The starting design was a nanobody modelled against a MutT/nudix family protein from Deinococcus, where it sat across the target's C-terminal end and the neighbouring strands.

Target: MSTTEYVSGLWALIGHRPVNWAGACALVLNGAGEVLLQRRQDTGGWGTPGGIAELGEALEDTLRRELQEETGLRPLEVQLLTVVSGAETHVQLPNGDEFYQVTAVYVVSGWEGKPAPDGAEGTELRFFPLDALPAGLGPVDRHALDLLRVCWSVQ

Starting design: QVQLQESGGGLVQAGGSLRLSCAASGFTVSLYLIGWYRQAPGKEREFVAWIMLVNLTKYADSVKGRFTISRDNAKNTVYLQMNSLKPEDTAVYYCARIDIDGEKVTYYWGQGTQVTVSS

Computed backbone of the complex, before any changes:
């Protein structure tokens, strides 16, 4: 069962009732201190690659699957940075579906492949310096990237 | 408690190499930001390199390409491989665990190890 089938199937049964979704996102960092972001088709803003876990899926596997689907990258060096959760993680989609995120944030410092957008969830991929991030980041991405930016700025 | 013990310093001729070690106890090095700093006589302590997470590293411009920070998690030890050494690299080298809490940065310093580069 794909992520789309699991998520869609549950909402078909319960309507637009809010749920907690477990998921993962990737902070893909190059050697110049830049992070890979994607332009979101649903919001028009920038965000990290990632998505919701399938039923029974380990969150690191969610990360690897979503990163490959959305960017074409195969992660080689992956480590959990933090988990972002709570009231501020609320999302309401245009179709009325809503959820709160419980998101494992992974740093990816090694990978194979060249970034290529999937065309469905993201329309553009770009590396941004940690000290010059775009406006309009969602709360999960902002929390995670602010933590990493402070670490990167330590001298 | 939190302890960091540097070793591997010494006297070396310009162009030579040294490897410094920072053995940690009281915490797991792979879970923290660990840095190398140096202080020459009459100067302020300056950043050399740090490592965090799965091999995310940063270097001062003055050492980039010559120095390499690395970590051996099984030995709970961080290393600084210093190649192509120059007299201006002469300093006491310190390792530190760096704790970040919001905008507050706290350093836990080792005792330091002397590196002297002669011409």
């Amino acid at each position: 069962m794909s992520t789309t089938e699991y998520v869609s199937g549950l909402w078909a049964l319960i309507g637009h009732r809010p749920v907690n979704w477990a998921g993962a996102c990737a902070l893909v960092l190059n050697g110049a201190g830049e992070v890979l972001l994607q332009r979101r088709q649903d919001t028009g803003g920038w965000g990290t690659p990632g998505g919701i876990a399938e039923l029974g899926e380990a969150l690191e596997d969610t990360l690897r699957r979503e990163l490959q689907e959305e960017t074409g990258l195969r992660p080689l060096e992956v480590q959990l940075l933090t988990v972002v959760s709570g009231a501020e993680t609320h999302v309401q989609l245009p179709n009325g579906d809503e959820f709160y995120q419980v998101t494992a944030v992974y740093v990816v410092s090694g990978w194979e492949g060249k970034p290529a957008p999937d065309g469905a969830e993201g329309t553009e991929l770009r590396f941004f310096p940690l000290d010059a991030l775009p406006a309009g980041l969602g709360p999960v991405d902002r929390h995670a990237l602010d933590l990493l930016r402070v670490c990167w700025s330590v001298q | 408690q939190v302890q960091l013990q540097e070793s591997g310093g010494g006297l070396v001729q310009a162009g030579g190499s040294l490897r410094l070690s920072c053995a940690a106890s009281g915490f797991t090095v792979s879970l923290y930001l660990i840095g190398w700093y140096r202080q020459a006589p009459g100067k302020e302590r300056e950043f050399v390199a740090w490592i965090m997470l799965v091999n995310l590293t940063k270097y001062a411009d003055s050492v980039k390409g010559r120095f390499t920070i690395s970590r051996d998690n099984a030995k709970n030890t961080v290393y600084l491989q210093m190649n192509s050494l120059k007299p201006e690299d002469t300093a006491v080298y310190y390792c530190a665990r760096i704790d970040i809490d919001g905008e507050k940065v706290t350093y836990y310093w080792g005792q330091g190890t002397q590196v002297t580069v002669s011409s």

All structures and outcomes described here are a model's predictions and have not been verified by measurement. Numbering is sequential along each chain, with no antibody scheme applied.

The binder's L33, I98 and I100 gathered around V154 in the target's tail, while framework residues Y37 and F47 lay against target Q155. Binder W50, K58 and Y107 hydrogen-bonded to the backbone of this end of the target. In CDR2, M52 and L56 met the target's helix at C151 and W152, and L53 and V54 rested on its strands around Q79.

The short version for the first round, L53→A: binding was predicted to improve, and the variant became the current lead. Leucine had covered target Q79, L81 and V107, whereas alanine only grazed Q79. Binder V54 lost its backbone hydrogen bonds to target Q79 and S109, while binder W50 gained target C151. With mostly losses on show, the contacts did not readily explain the gain.

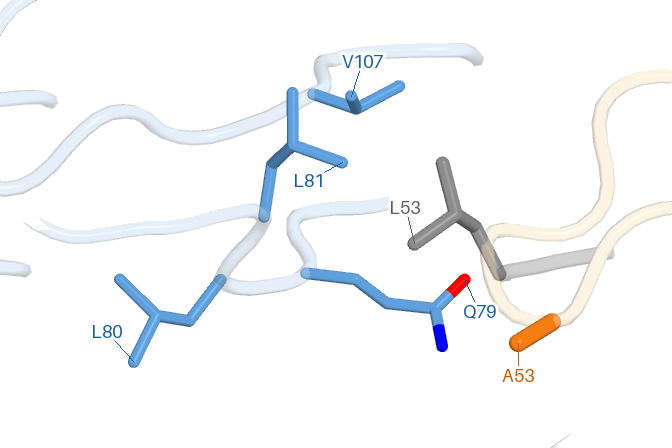
L53→A beside target Q79, L80, L81 and V107, with the old side chain gray, the new one orange and target residues blue. Here and below, any dashes link polar atoms that lie close in one sampled model; the text follows the consensus of the predictions, so the two can differ.

When it came to N55→P with L56→G, predicted binding got far worse. N55 had hydrogen-bonded to target Q79, and L56 had lain against target L29 and W152. The variant could not be placed reliably. Losing those side chains or altering the loop's flexibility could have been responsible.

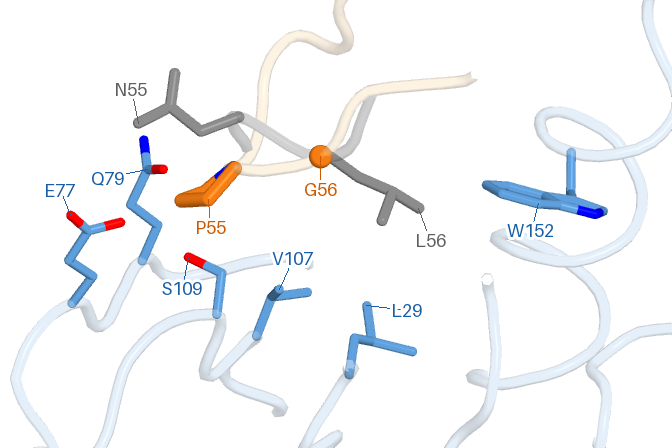
N55→P and L56→G laid onto the earlier pose, near target L29, Q79 and W152.

In our computational screen, T28→S, V54→P and I100→L together were predicted to weaken binding greatly. T28 had made no lasting contact, but V54 had met target Q79 and V107, and I100 target C151 and V154. No dependable complex emerged, so distortion of CDR2 by proline remained only a possibility.

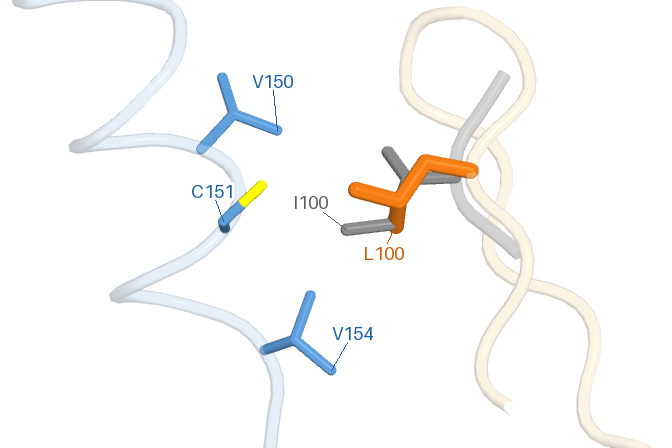
I100→L laid onto the earlier pose, near target V150, C151 and V154.

The L33→M variant was expected to bind better, and it became the current lead. L33 had by then lost steady contact, whereas methionine reached target C151 and V154. Binder V105 also picked up V154. A longer, flexible hydrophobic side chain probably bridged the gap to the helix end and tail.

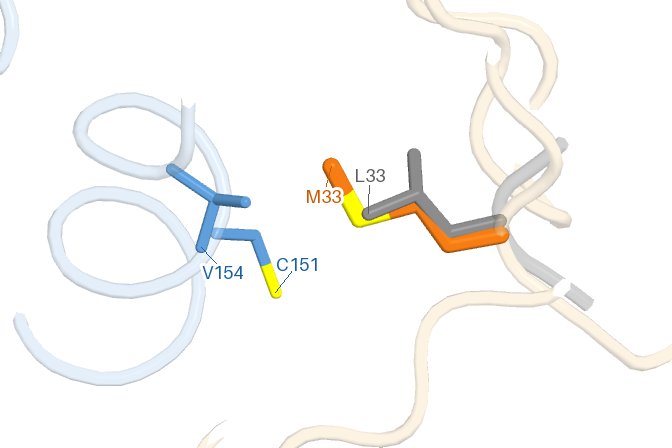
L33→M beside target C151 and V154.

The short version for L56→F: weaker predicted binding. The ring kept target W152 and exchanged L29 for Q79, L81, V107 and L148. Meanwhile, binder W50, M52 and V54 lost target W152, L148 and V107, respectively. In this version of the loop, phenylalanine may have gained ground at its neighbours' expense.

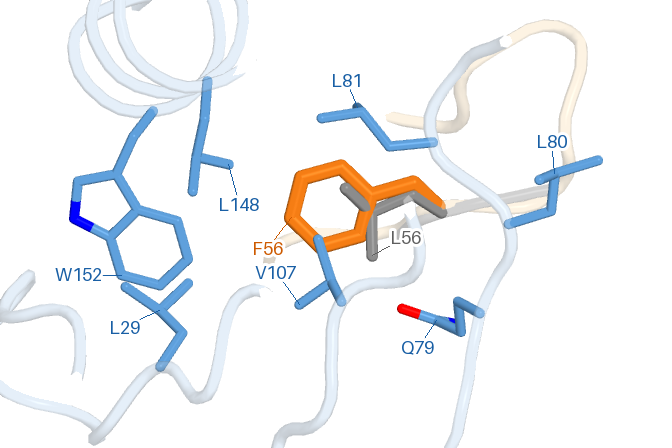
L56→F near target L29, L81, V107, L148 and W152, with the old binder laid onto the new pose.

As for M52→V, modelled binding got far worse. Methionine had spanned L148 and C151 on the target's helix, but valine reached only C151, and binder V105 lost target V154. This lead apparently depended on methionine's reach to cover L148.

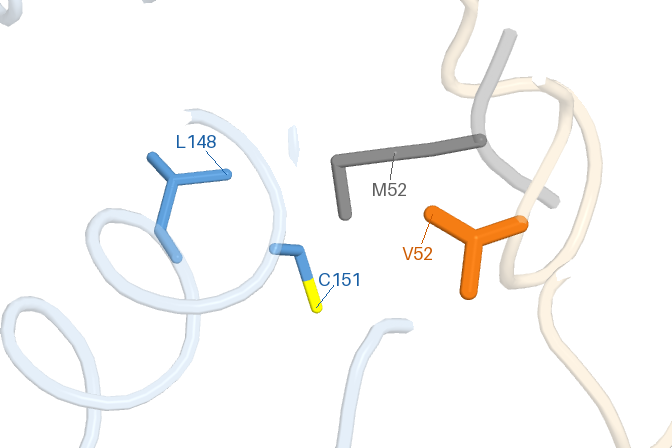
M52→V beside target L148 and C151.

In our screen, M33→H with K58→R was predicted to weaken binding sharply. M33 had touched target C151 and V154, while K58 had lain along target W152 and hydrogen-bonded to its backbone. Polar histidine or arginine's broader tip might have fitted poorly, but the variant had no trustworthy placement, and neither substitution was tested alone.

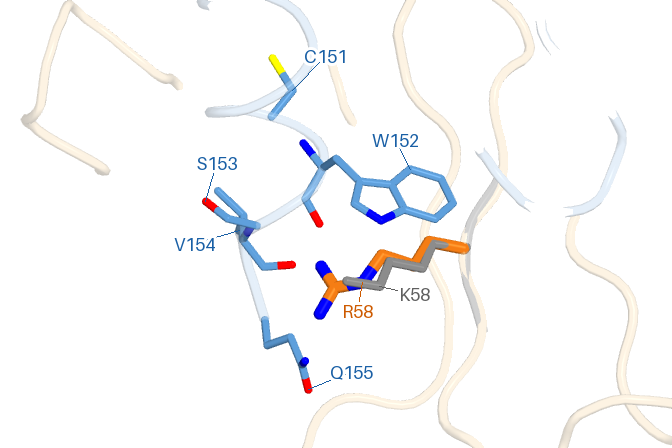
K58→R laid onto the earlier pose, near target C151 through Q155.

The G102→Y variant was expected to bind about as well as the current lead, and it was not kept. Glycine had only brushed target V150, and tyrosine found no stable partner, suggesting that this CDR3 position lay at the margin of the interface.

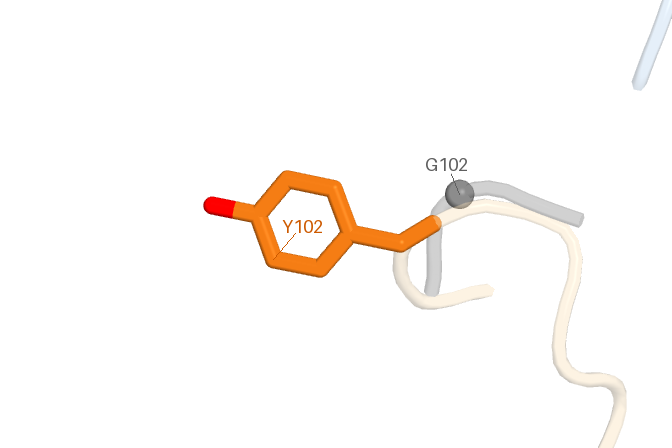
G102→Y, with no target residue close enough to be drawn.

In short, V54→I with L56→T gave much worse predicted binding. Position 54 kept target L81 but traded V107 for L80. Threonine met target Q79 in place of leucine's L29 and W152, and binder M52 moved from target L148 to L81. The pair plausibly left the helix's hydrophobic face too exposed.

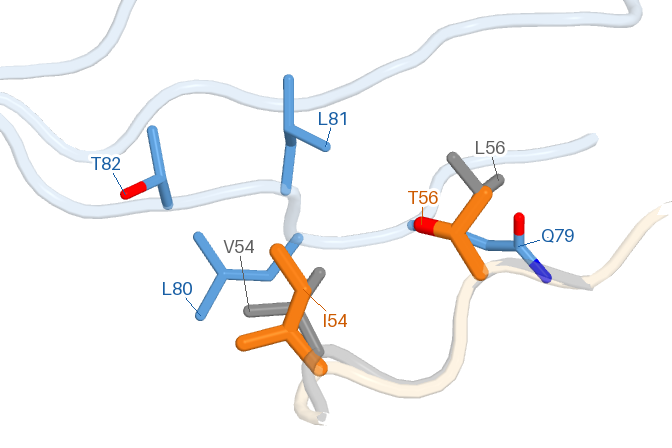
V54→I and L56→T near target Q79, L80 and L81, with the old binder laid onto the new pose.

When it came to I100→L alone, computed binding got worse. Both isomers touched target C151 and V154, but binder M52, V54 and L56 lost target L148, V107 and L29, respectively, with L56 taking up V107. The different branching in CDR3 may have nudged CDR2 out of place.

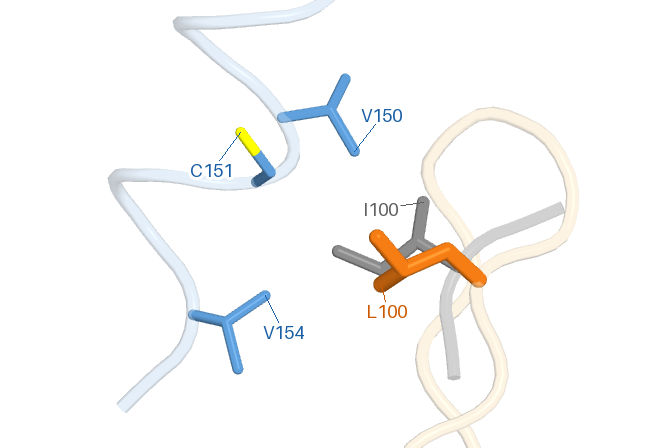
I100→L beside target V150, C151 and V154.

Our screen predicted that A53→L, V54→A and L56→F together would strengthen binding, and all three entered the current lead. The restored L53 met target Q79 and L81. A54 touched target V107 and made backbone hydrogen bonds to Q79 and S109, while binder S30 also bonded to Q79. F56 kept target L29 and W152 and added S109 and L148. Since phenylalanine alone had hurt, the smaller residue at 54 may have made room for it, although this round could not separate their contributions.

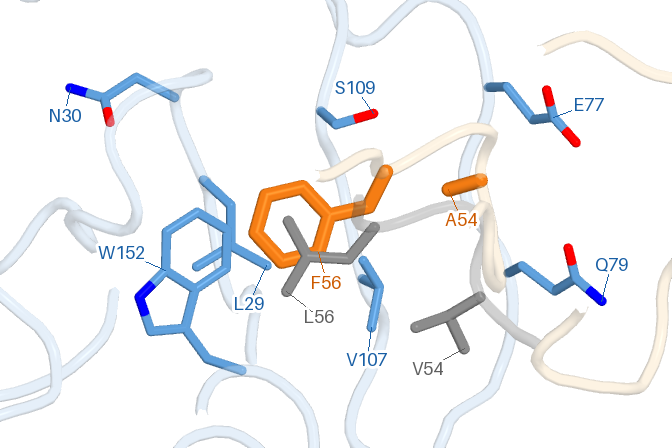
V54→A and L56→F beside target L29, Q79, V107, S109 and W152.

The variant carrying M52→F and F56→L was expected to bind less well. Position 52 kept target C151 but exchanged L148 for L81, and leucine at 56 also fell short of L148. Binder N55 lost a hydrogen bond to target E77. Moving the ring from 56 to 52 seemingly sacrificed useful coverage of the helix.

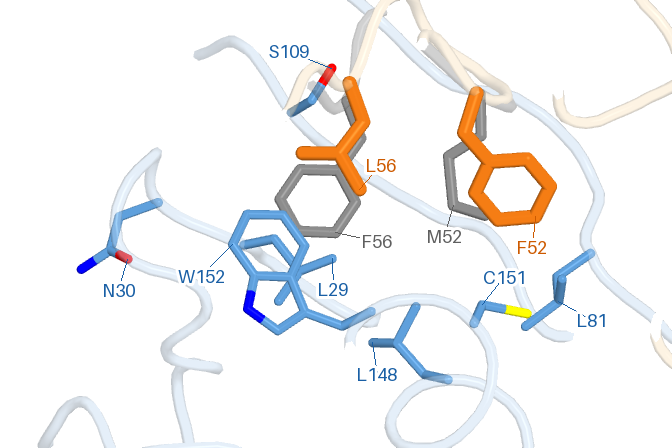
M52→F and F56→L beside target L29, L81, L148, C151 and W152.

The short version for L31→D with M52→V: better predicted binding, and both joined the current lead. L31 had only skimmed target Q79, and aspartate made no steady contact. Valine gave up target L148 and scarcely reached C151. The binder shifted, however, bringing W50 onto target C151 and V154 and L53 onto target L147, at the cost of the backbone bonds from S30 and A54 to target Q79. Valine, so costly earlier, may have become acceptable because F56 now covered L148. Aspartate may also have suited an exposed position, and neither substitution could claim the gain alone.

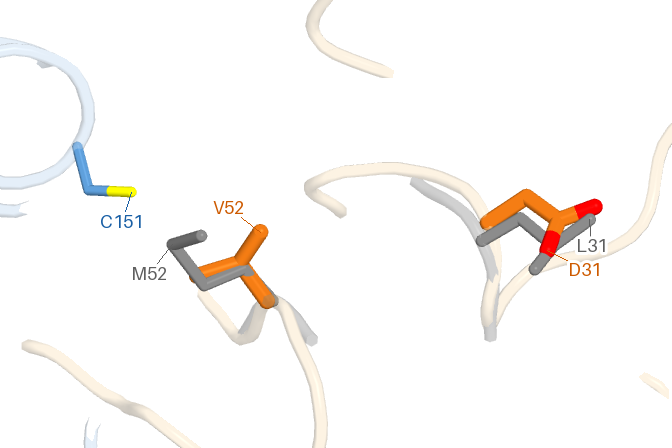
L31→D and M52→V with target C151, the old binder laid onto the new pose.

With N55→R and F56→L, modelled binding got worse. N55 had hardly met target Q79, and now the binder's backbone at 54, 55 and 56 hydrogen-bonded to it. Binder E103 also gained a salt bridge to target R149. Yet leucine packed only against target V107, where phenylalanine had also covered Q79, L81, L148 and W152, and binder T57 lost its bonds to Q79. The new polar contacts apparently could not repay those losses.

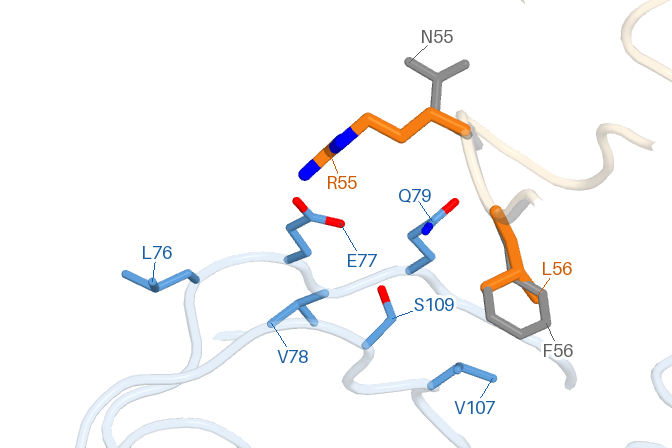
N55→R and F56→L near target E77, Q79 and V107, with the old binder laid onto the new pose.

In our screen, M33→L, V52→F and F56→L were predicted to weaken binding severely. Position 33 kept target V154 but lost C151. F52 reached target L81 and C151, while L56 retained just glancing contact with target Q79 and V107. Once more, a ring at 52 did not seem to replace one at 56, though losing methionine may have added to the damage.

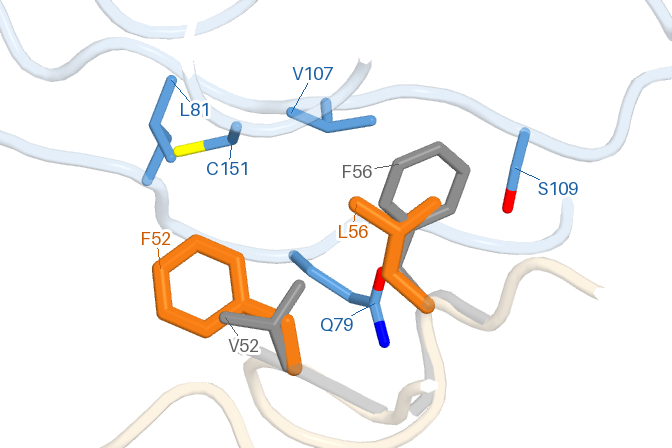
V52→F and F56→L near target Q79, L81, V107 and C151, with the old binder laid onto the new pose.

The T57→L variant was expected to be far less able to bind. Threonine had hydrogen-bonded to target Q79 through both backbone and side chain, whereas leucine made neither bond and merely brushed target W152. Binder W50 and L53 lost their packing against target V154 and L147. Although binder A54 regained its bond to Q79, the small hydroxyl-bearing residue had probably helped to anchor the shifted pose.

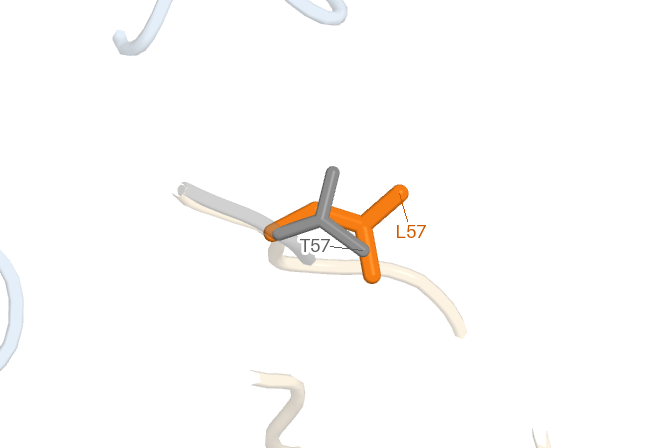
T57→L, with the old binder laid onto the new pose and no target residue close enough to be drawn.

The best design was therefore the lead from round thirteen, predicted to bind far better than the start and with a confidently modelled interface. It carried L31→D, L33→M, M52→V, V54→A and L56→F, with position 53 back at leucine.

Final design: QVQLQESGGGLVQAGGSLRLSCAASGFTVSDYMIGWYRQAPGKEREFVAWIVLANFTKYADSVKGRFTISRDNAKNTVYLQMNSLKPEDTAVYYCARIDIDGEKVTYYWGQGTQVTVSS

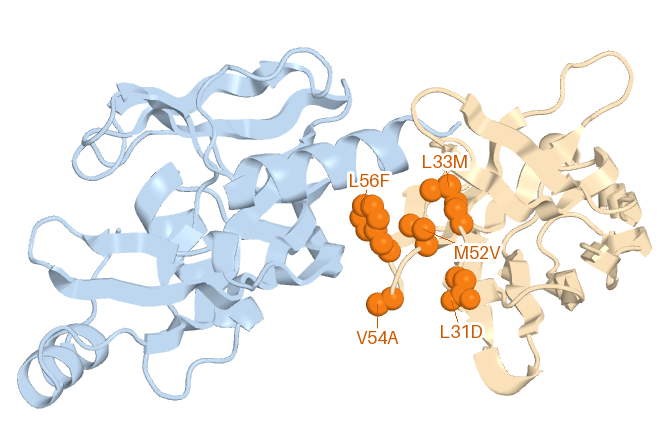
The whole final complex, with the target pale blue, the binder pale orange and side chains that differ from the start as orange spheres.

Overall, the predictions favored hydrophobic coverage of the target's helix, tail and adjacent strands, edged with hydrogen bonds. Around target V154, they preferred methionine at binder position 33 and isoleucine at 100 to leucine at either. Binder Y37, F47, W50, I98 and Y107 also held the tail but were never varied. K58 held target W152, and K64 formed a salt bridge with target E77.

In CDR2, the predictions favored phenylalanine at 56 to span strands and helix, accompanied by leucine at 53 and small residues at 52 and 54, with threonine at 57 bonding to target Q79. They disfavored leaving target L148 uncovered, moving the ring to 52, replacing T57 with leucine, and both combinations that put proline in this loop. These preferences depended on context: F56 and V52 each lowered predicted binding when introduced alone, yet both belonged to the best design.